# Designing a minibinder for 3-hydroxyisobutyrate dehydrogenase

The target is a rosid 3-hydroxyisobutyrate dehydrogenase, possibly a single domain of it. Its site comprises a β-strand and the surrounding helices and loops, which a 63-residue binder meets with two strands, a helix and several loops.

Target sequence: MKKYSDMGVSTKQTPFEVAEASDVVITMLPSSSHVLNVYNGPDGLLQGGDLLTPQLFIDSSTIDPQTSRKLAVSVSNCILKEKKENWENPVMLDAPVSGGVVAAEAGSLTFMVGGSEDVYLAAKSLLLSMGKNTIFCGGPGNGSVAKICNNLAMAISMLGLSEALALGQSLGITASTLTKIFNSSSARCWSRY

Starting binder: MKKKDDLAEKKIAIIFKTEDGIVIFNPKDDDGNPLSPKNAKKLKKAFNLGLEAFAQLKADEDS

Backbone model:
């Protein structure tokens, strides 16, 4: 944990304690069950329901759209401790990213954002401080939908490329030659992942 | 639909998971203050730590 402590990490804080000290909370967790536990579990982000400090929760996890939508409702039913002009209640955006670590280091992440459009617009400069692009995907959970669809399209393309490469190699063309052809043709965008 | 104000100067926290458990990350500037969108470079670095941790979890699952 030394790597994280130099940047102000605390491993003894609960999500609830972090929520009390923050205006915006960003979550990036590996599953729907982790997200539900961090938000609604013991000492969770939403435990202070009647007196929440954060006005905005951004979930950049890759989870099912139904969980994203349910959480957005739960967040919106909470009450802000301190009223902000034009912020009547806490709100959530689902904002998964495309591109992974390579894109993050290159500064080319794309956020796929679901939620209310006015909240998206308010958060846009924050998202662009962390990535290169944002795409508004519509209502709550639609960022999660877009992410799942993108992952599915990529998985099917990778399967098709693998089968094409195996065919070519069995028929006497090297994988490097086929990759060059695919990178210069309509199969290009999927072969590079 | 009312127009909401920009989130400039808001205090930001990031929560992510490592192989050691859930990590709560309150990124801070050189003066010890919580980061805001005005601190874009440091905020981007903090967000990227969460992505690196996620990628490491996936790599460990696949190996």
């Amino acid at each position: 944990m030394k790597k994280y402590s130099d940047m102000g990490v605390s491993t003894k804080q609960t999500p609830f304690e972090v929520a009390e000290a923050s205006d915006v909370v960003i979550t990036m967790l590996p599953s729907s069950s982790h997200v539900l536990n961090v938000y609604n579990g013991p000492d969770g982000l939403l435990q202070g329901g009647d007196l929440l400090t954060p006005q905005l929760f951004i979930d950049s996890s890759t989870i099912d759209p139904q969980t994203s939508r349910k959480l957005a409702v739960s967040v919106s039913n909470c009450i802000l401790k301190e009223k902000k002009e034009n912020w009547e209640n806490p709100v959530m955006l689902d904002a998964p990213v495309s591109g992974g670590v390579v894109a993050a280091e290159a500064g080319s992440l794309t956020f796929m954002v679901g939620g209310s459009e006015d909240v998206y617009l308010a958060a846009k400069s924050l998202l662009l401080s962390m990535g290169k692009n944002t795409i508004f995907c519509g209502g709550p959970g639609n960022g999660s939908v877009a992410k799942i669809c993108n992952n599915l399209a990529m998985a099917i393309s990778m399967l098709g490329l693998s089968e094409a490469l195996a065919l070519g190699q069995s028929l006497g063309i090297t994988a490097s030659t086929l990759t060059k052809i695919f990178n210069s043709s309509s199969a290009r965008c999927w072969s590079r992942y | 639909m009312k127009k909401k104000d920009d989130l400039a100067e808001k205090k930001i926290a990031i929560i992510f998971k490592t192989e050691d458990g859930i990590v709560i990350f309150n990124p801070k500037d050189d003066d010890g203050n919580p980061l805001s969108p005005k601190n874009a470079k440091k905020l981007k670095k903090a967000f990227n730590l969460g992505l690196e941790a996620f990628a490491q979890l996936k790599a460990d699952e696949d190996s």

All structures and effects come from computational assessment of the interface, not from experiment. Each design modifies the baseline, the best binder so far. Residues are the binder's unless assigned to the target.

## The paired strand and its surroundings

Problem: D5 lies near the like-charged target E85, while I15, on the first strand, rests against target V25, V38 and L45. What do D5->N and I15->W do?

Solution: They are predicted to be severely damaging. N5 only grazes target A122. W15 keeps its backbone hydrogen bonds but leaves target V25 and L45 for T14, P15, V18 and L29, suggesting that it is too bulky for isoleucine's niche.

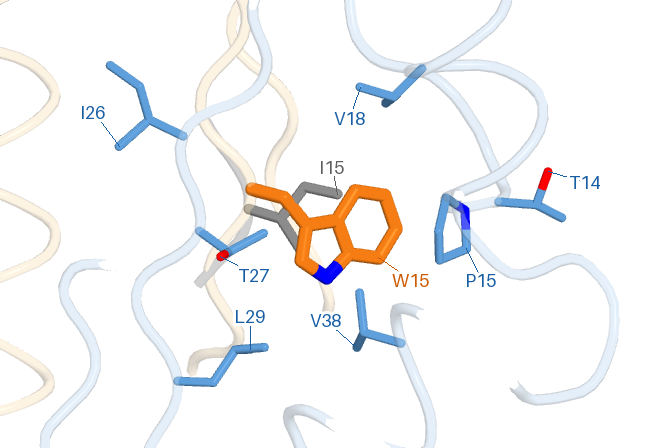
I15->W beside target P15, V18, L29 and V38, with the old side chain gray, the new one orange and target residues blue. In every panel, a dashed line is a polar contact in that particular model; the description keeps to bonds found in a majority of the models.

Problem: K11 pairs with the backbone of target D23 and V24, D20 touches target M1, and L43 touches target M130. How do K11->R, D20->Y and L43->W fare?

Solution: The prediction is that they are damaging. R11 adds a salt bridge to target D23, W43 hydrogen-bonds to target S129, and Y20 keeps its contact. Losses elsewhere, including F47's contact with target I26, may outweigh these gains.

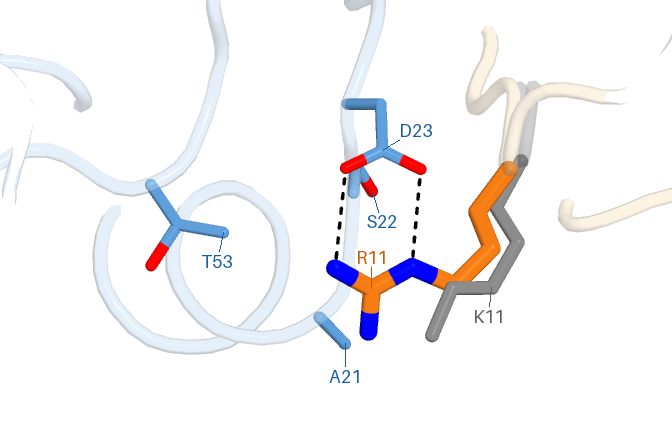
K11->R near target S22 and D23.

Problem: K2 skims target N86, and I15 sits among target V25, V38 and L45. What follows from K2->S and I15->Y?

Solution: This pair is predicted to be damaging. S2 has no steady partner, and Y15, like tryptophan, loses target V25 and L45. A large ring probably fits poorly here.

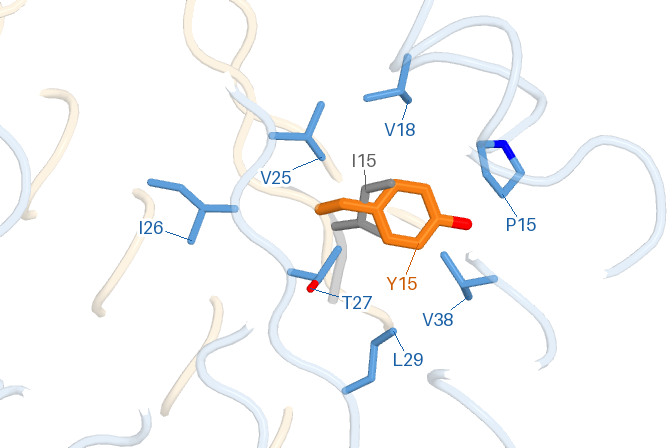
I15->Y among target P15, V18, V25 and V38.

Problem: A13 pairs with the backbone of target V24 and I26, F16 touches target Y4 and M28, and F25 touches target M7 and V9. What about A13->Q, F16->K and F25->Y?

Solution: Together they are predicted to be severely damaging. The binder can no longer be placed reliably, so no contacts can be read. Crowding at position 13 or a buried charge at 16 are possible causes.

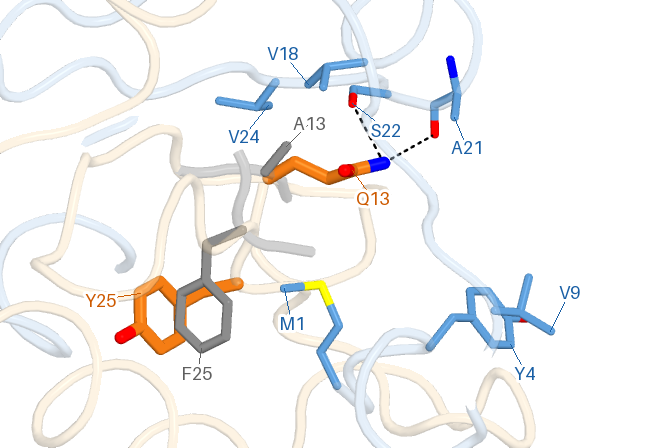
A13->Q and F25->Y with target Y4, V9, V18 and V24.

Problem: F16 meets target Y4 and M28, K44 meets target M130, and L57 meets target P30. How do F16->T, K44->M and L57->M compare with the baseline?

Solution: The changes are predicted to be damaging. T16 trades aromatic packing for a hydrogen bond to the backbone of target M28, M44 keeps its contact, and M57 scarcely reaches target P30. Reduced nonpolar contact may be the cost.

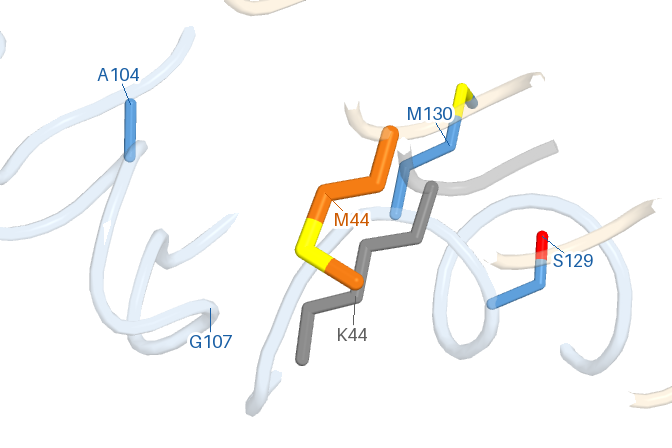
K44->M beside target S129 and M130.

## The N-terminal loop, second strand and helix

Problem: K4 contacts target N86, W87 and V119 and forms a salt bridge with target D118. I24 pairs with target S10 and touches target Q13, T14, P15 and V18. What happens with K4->E and I24->R?

Solution: A damaging effect is predicted. E4 loses steady contact, plausibly repelled by target D118. R24 hydrogen-bonds to target Q13 but gives up the backbone pairing and some packing.

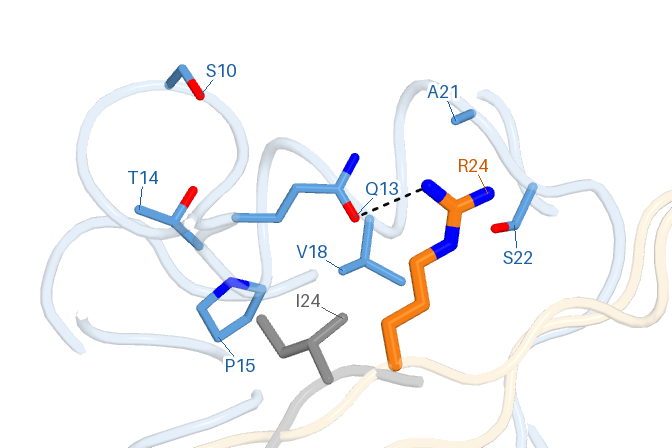
I24->R near target S10, Q13 and V18.

Problem: K3 brushes target N86, and L57 leans on target P30. What is the effect of K3->L and L57->V?

Solution: They are predicted to be damaging. Yet L3 settles against target N86, W87, V119 and A122, and V57 retains target P30, so the contacts leave this result unexplained.

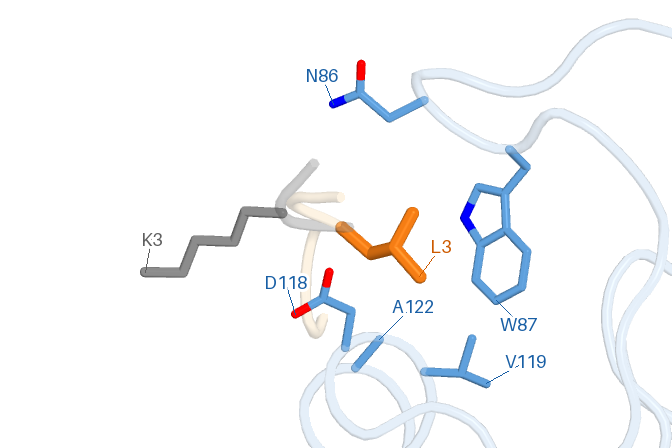
K3->L beside target W87, V119 and A122.

Problem: D20 touches target M1, K44 lies against target M130, and A46 grazes target M7. Where do D20->Y, K44->H and A46->M lead?

Solution: This combination is predicted to be damaging. Y20 and M46 add no partners, H44 hardly reaches target M130, and L43, F47 and L57 each lose a contact. The helix seems less well seated.

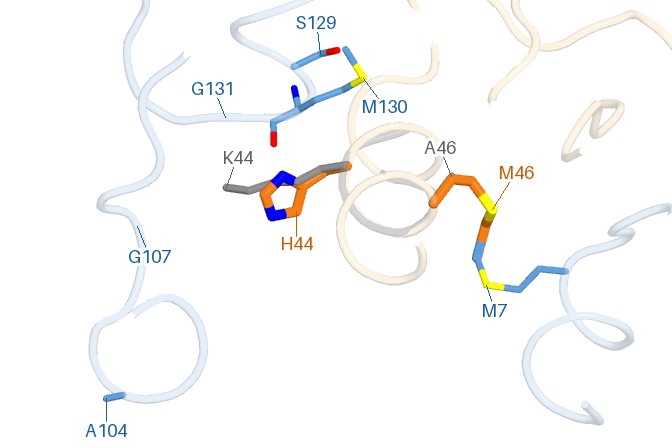
K44->H and A46->M with target M7, S129 and M130.

Problem: K11 pairs with target D23 and V24, and A40 touches target S129. F47 nestles among target I26, M28, S60, V97, L109, F111 and M130. What do K11->R, A40->I and F47->E bring?

Solution: Their predicted effect is damaging. R11 gains a salt bridge to target D23 and I40 keeps its contact, but E47 has no steady partner and the binder shifts. A carboxylate is probably ill suited to this largely nonpolar pocket.

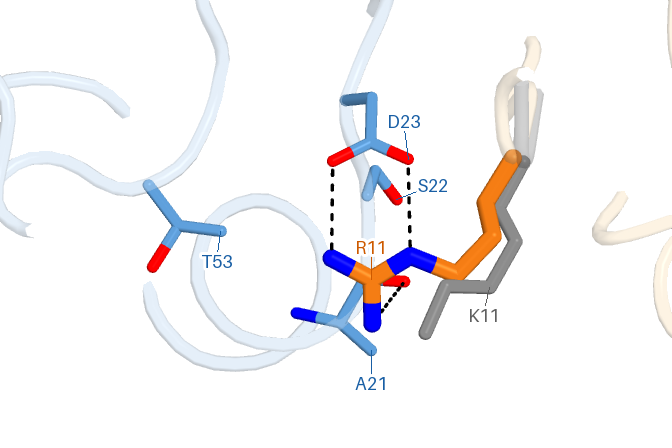
K11->R with target A21, S22 and D23.

## Loops and strand ends

Problem: D5 is near target E85, I14 touches target I26, and K17 touches target P30 and H34. How do D5->W, I14->L and K17->V fare?

Solution: They are predicted to be tolerated, with no clear gain, so the baseline stays. W5 reaches target V24, L56, E85, W87 and A122, L14 keeps its contact, and V17 adds target L29. F16 loses target M28, which may offset the added packing.

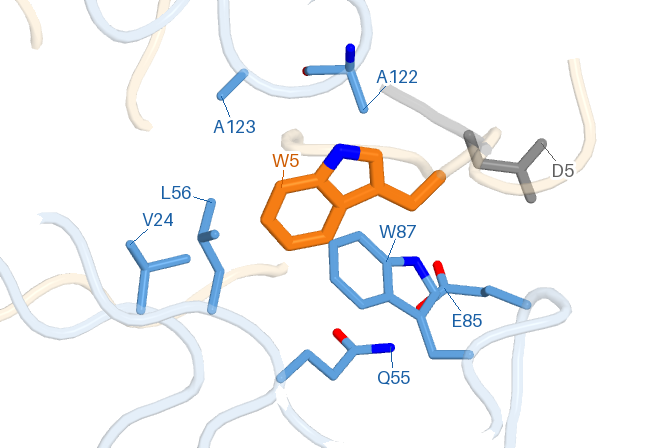
D5->W among target V24, L56, W87 and A122.

Problem: K3 grazes target N86, K17 rests on target P30 and H34, and N26 skims target G8, Q13, V18 and S22. What about K3->D, K17->M and N26->R?

Solution: The set is predicted to be neutral and is not kept. M17 adds target L29 and R26 hydrogen-bonds to target Q13, while D3 makes little contact. E52 loses its salt bridge to target K3, perhaps cancelling the gains.

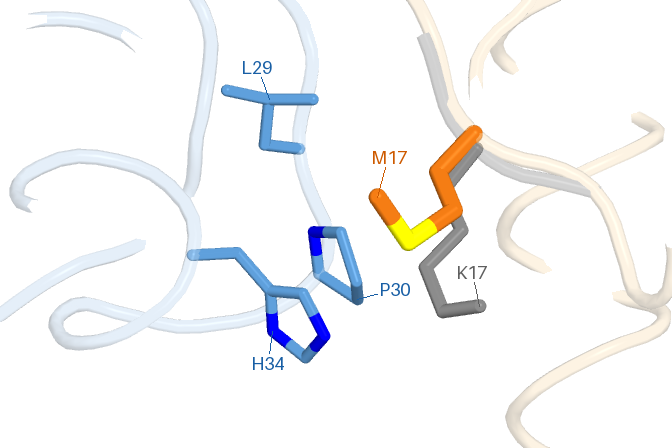
K17->M beside target L29, P30 and H34.

## The helix face and the interface rim

Problem: L43 lies on target M130, and L57 on target P30. What results from L43->G and L57->E?

Solution: These changes are predicted to be severely damaging. Both contacts nearly vanish. The likely cause is lost nonpolar packing, and flexible glycine may also destabilize the helix.

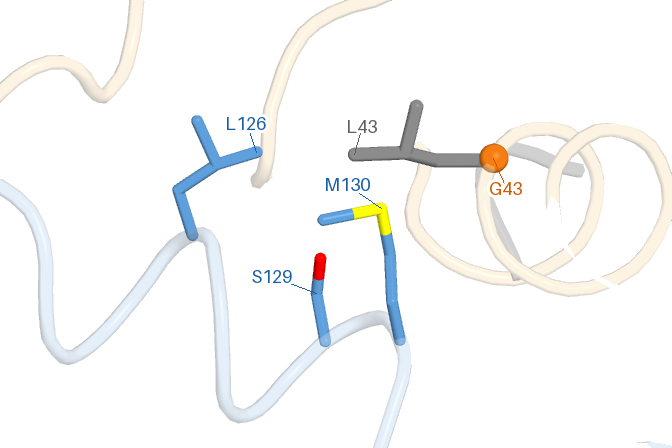
L43->G near target L126, S129 and M130.

Problem: K10 touches target D23, hydrogen-bonds to target Q55 and lies near target K84, while K44 touches target M130. What do K10->Y and K44->M do?

Solution: The pair is predicted to be damaging. Y10 removes a like-charge pairing and adds target V24, and M44 keeps its contact, so the contacts offer no clear reason.

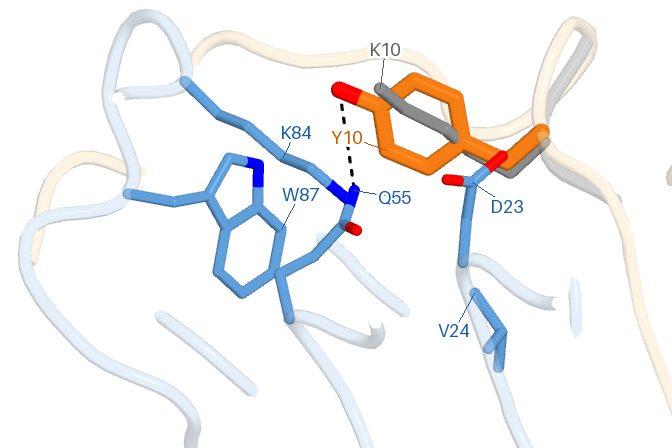
K10->Y among target D23, V24, Q55 and K84.

Problem: F25 rests on target M7 and V9, and F54 on target P30. How do F25->H and F54->S compare with the baseline, still the starting binder?

Solution: They are predicted to be advantageous, and this design becomes the baseline. H25 makes only faint contact, but S54 hydrogen-bonds to the backbone of target M28 while retaining target P30, and L51 gains target G100. Small, polar serine may let the helix settle closer, though neither change is tested alone.

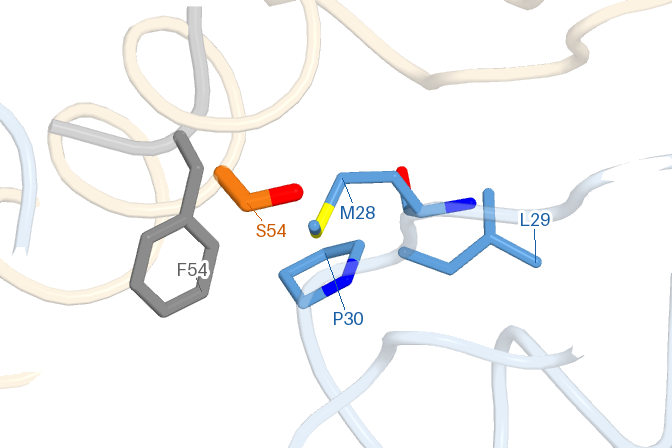
F54->S beside target M28, L29 and P30.

Problem: In this baseline K2 has no steady partner, K17 touches target H34, and V23 touches target Y4. What follows from K2->M, K17->L and V23->R?

Solution: An advantageous effect is predicted, and all three are carried forward. M2 lies against target W87, V119 and A122, L17 spans target P30 and H34, and R23 hydrogen-bonds to the backbone of target Y4 and touches target V9. Both the packing and the new bond may contribute.

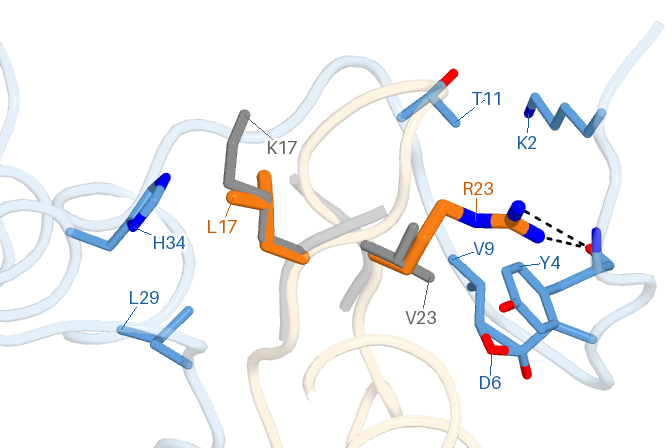
V23->R and K17->L with target Y4, V9, L29 and H34.

Problem: P27 grazes target A21 and S22, and K44 rests on target M130. What happens with P27->F and K44->R?

Solution: They are predicted to be damaging, and the baseline stands. R44 adds a hydrogen bond to the backbone of target S129, but F27 finds no steady partner and L51 loses target G100. Proline may have helped shape its loop.

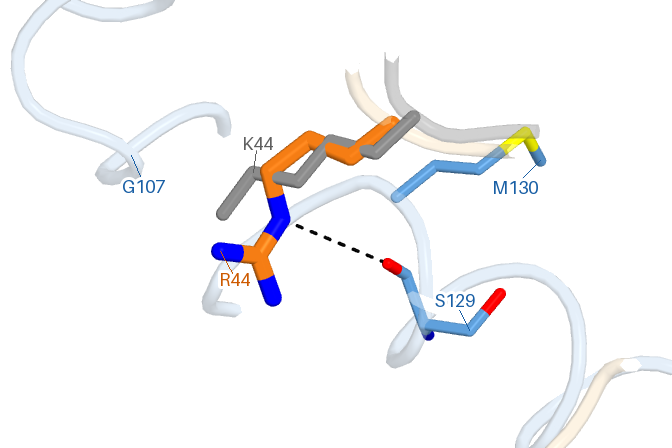
K44->R near target G107, S129 and M130.

## The whole interface

The best design carries K2->M, K17->L, V23->R, F25->H and F54->S, which together are predicted to be highly advantageous relative to the start.

Final binder: MMKKDDLAEKKIAIIFLTEDGIRIHNPKDDDGNPLSPKNAKKLKKAFNLGLEASAQLKADEDS

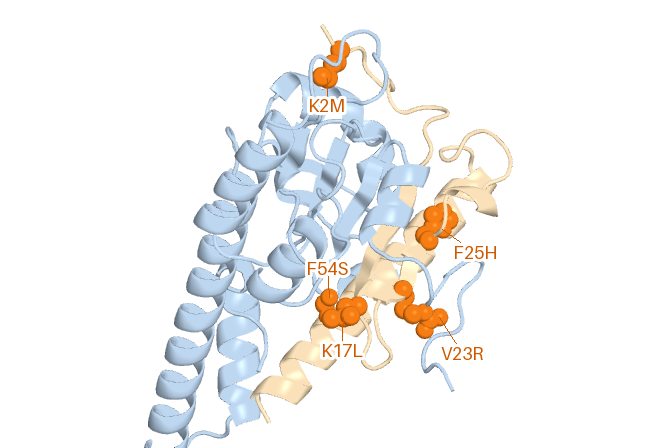
The final complex, with the target pale blue, the binder pale orange and side chains that differ from the start as orange spheres.

The predictions favor a binder whose positions 11, 13 and 15 pair with the target backbone between D23 and M28, with alanine at 13, isoleucine at 15 and phenylalanine at 16. On the helix, they favor F47 in the nonpolar pocket, leucines at 43, 51 and 57, and lysine at 44. Around this core, the preferred combination has nonpolar side chains at 2 and 17, with a long hydrogen-bond donor at 23 and a small one at 54 reaching the target backbone.

Because changes come in groups, each position's role remains an inference. The predictions argue against large rings at 15, acids at 4, 47 or 57, and glycine at 43, and they show that extra contacts alone do not ensure a better design.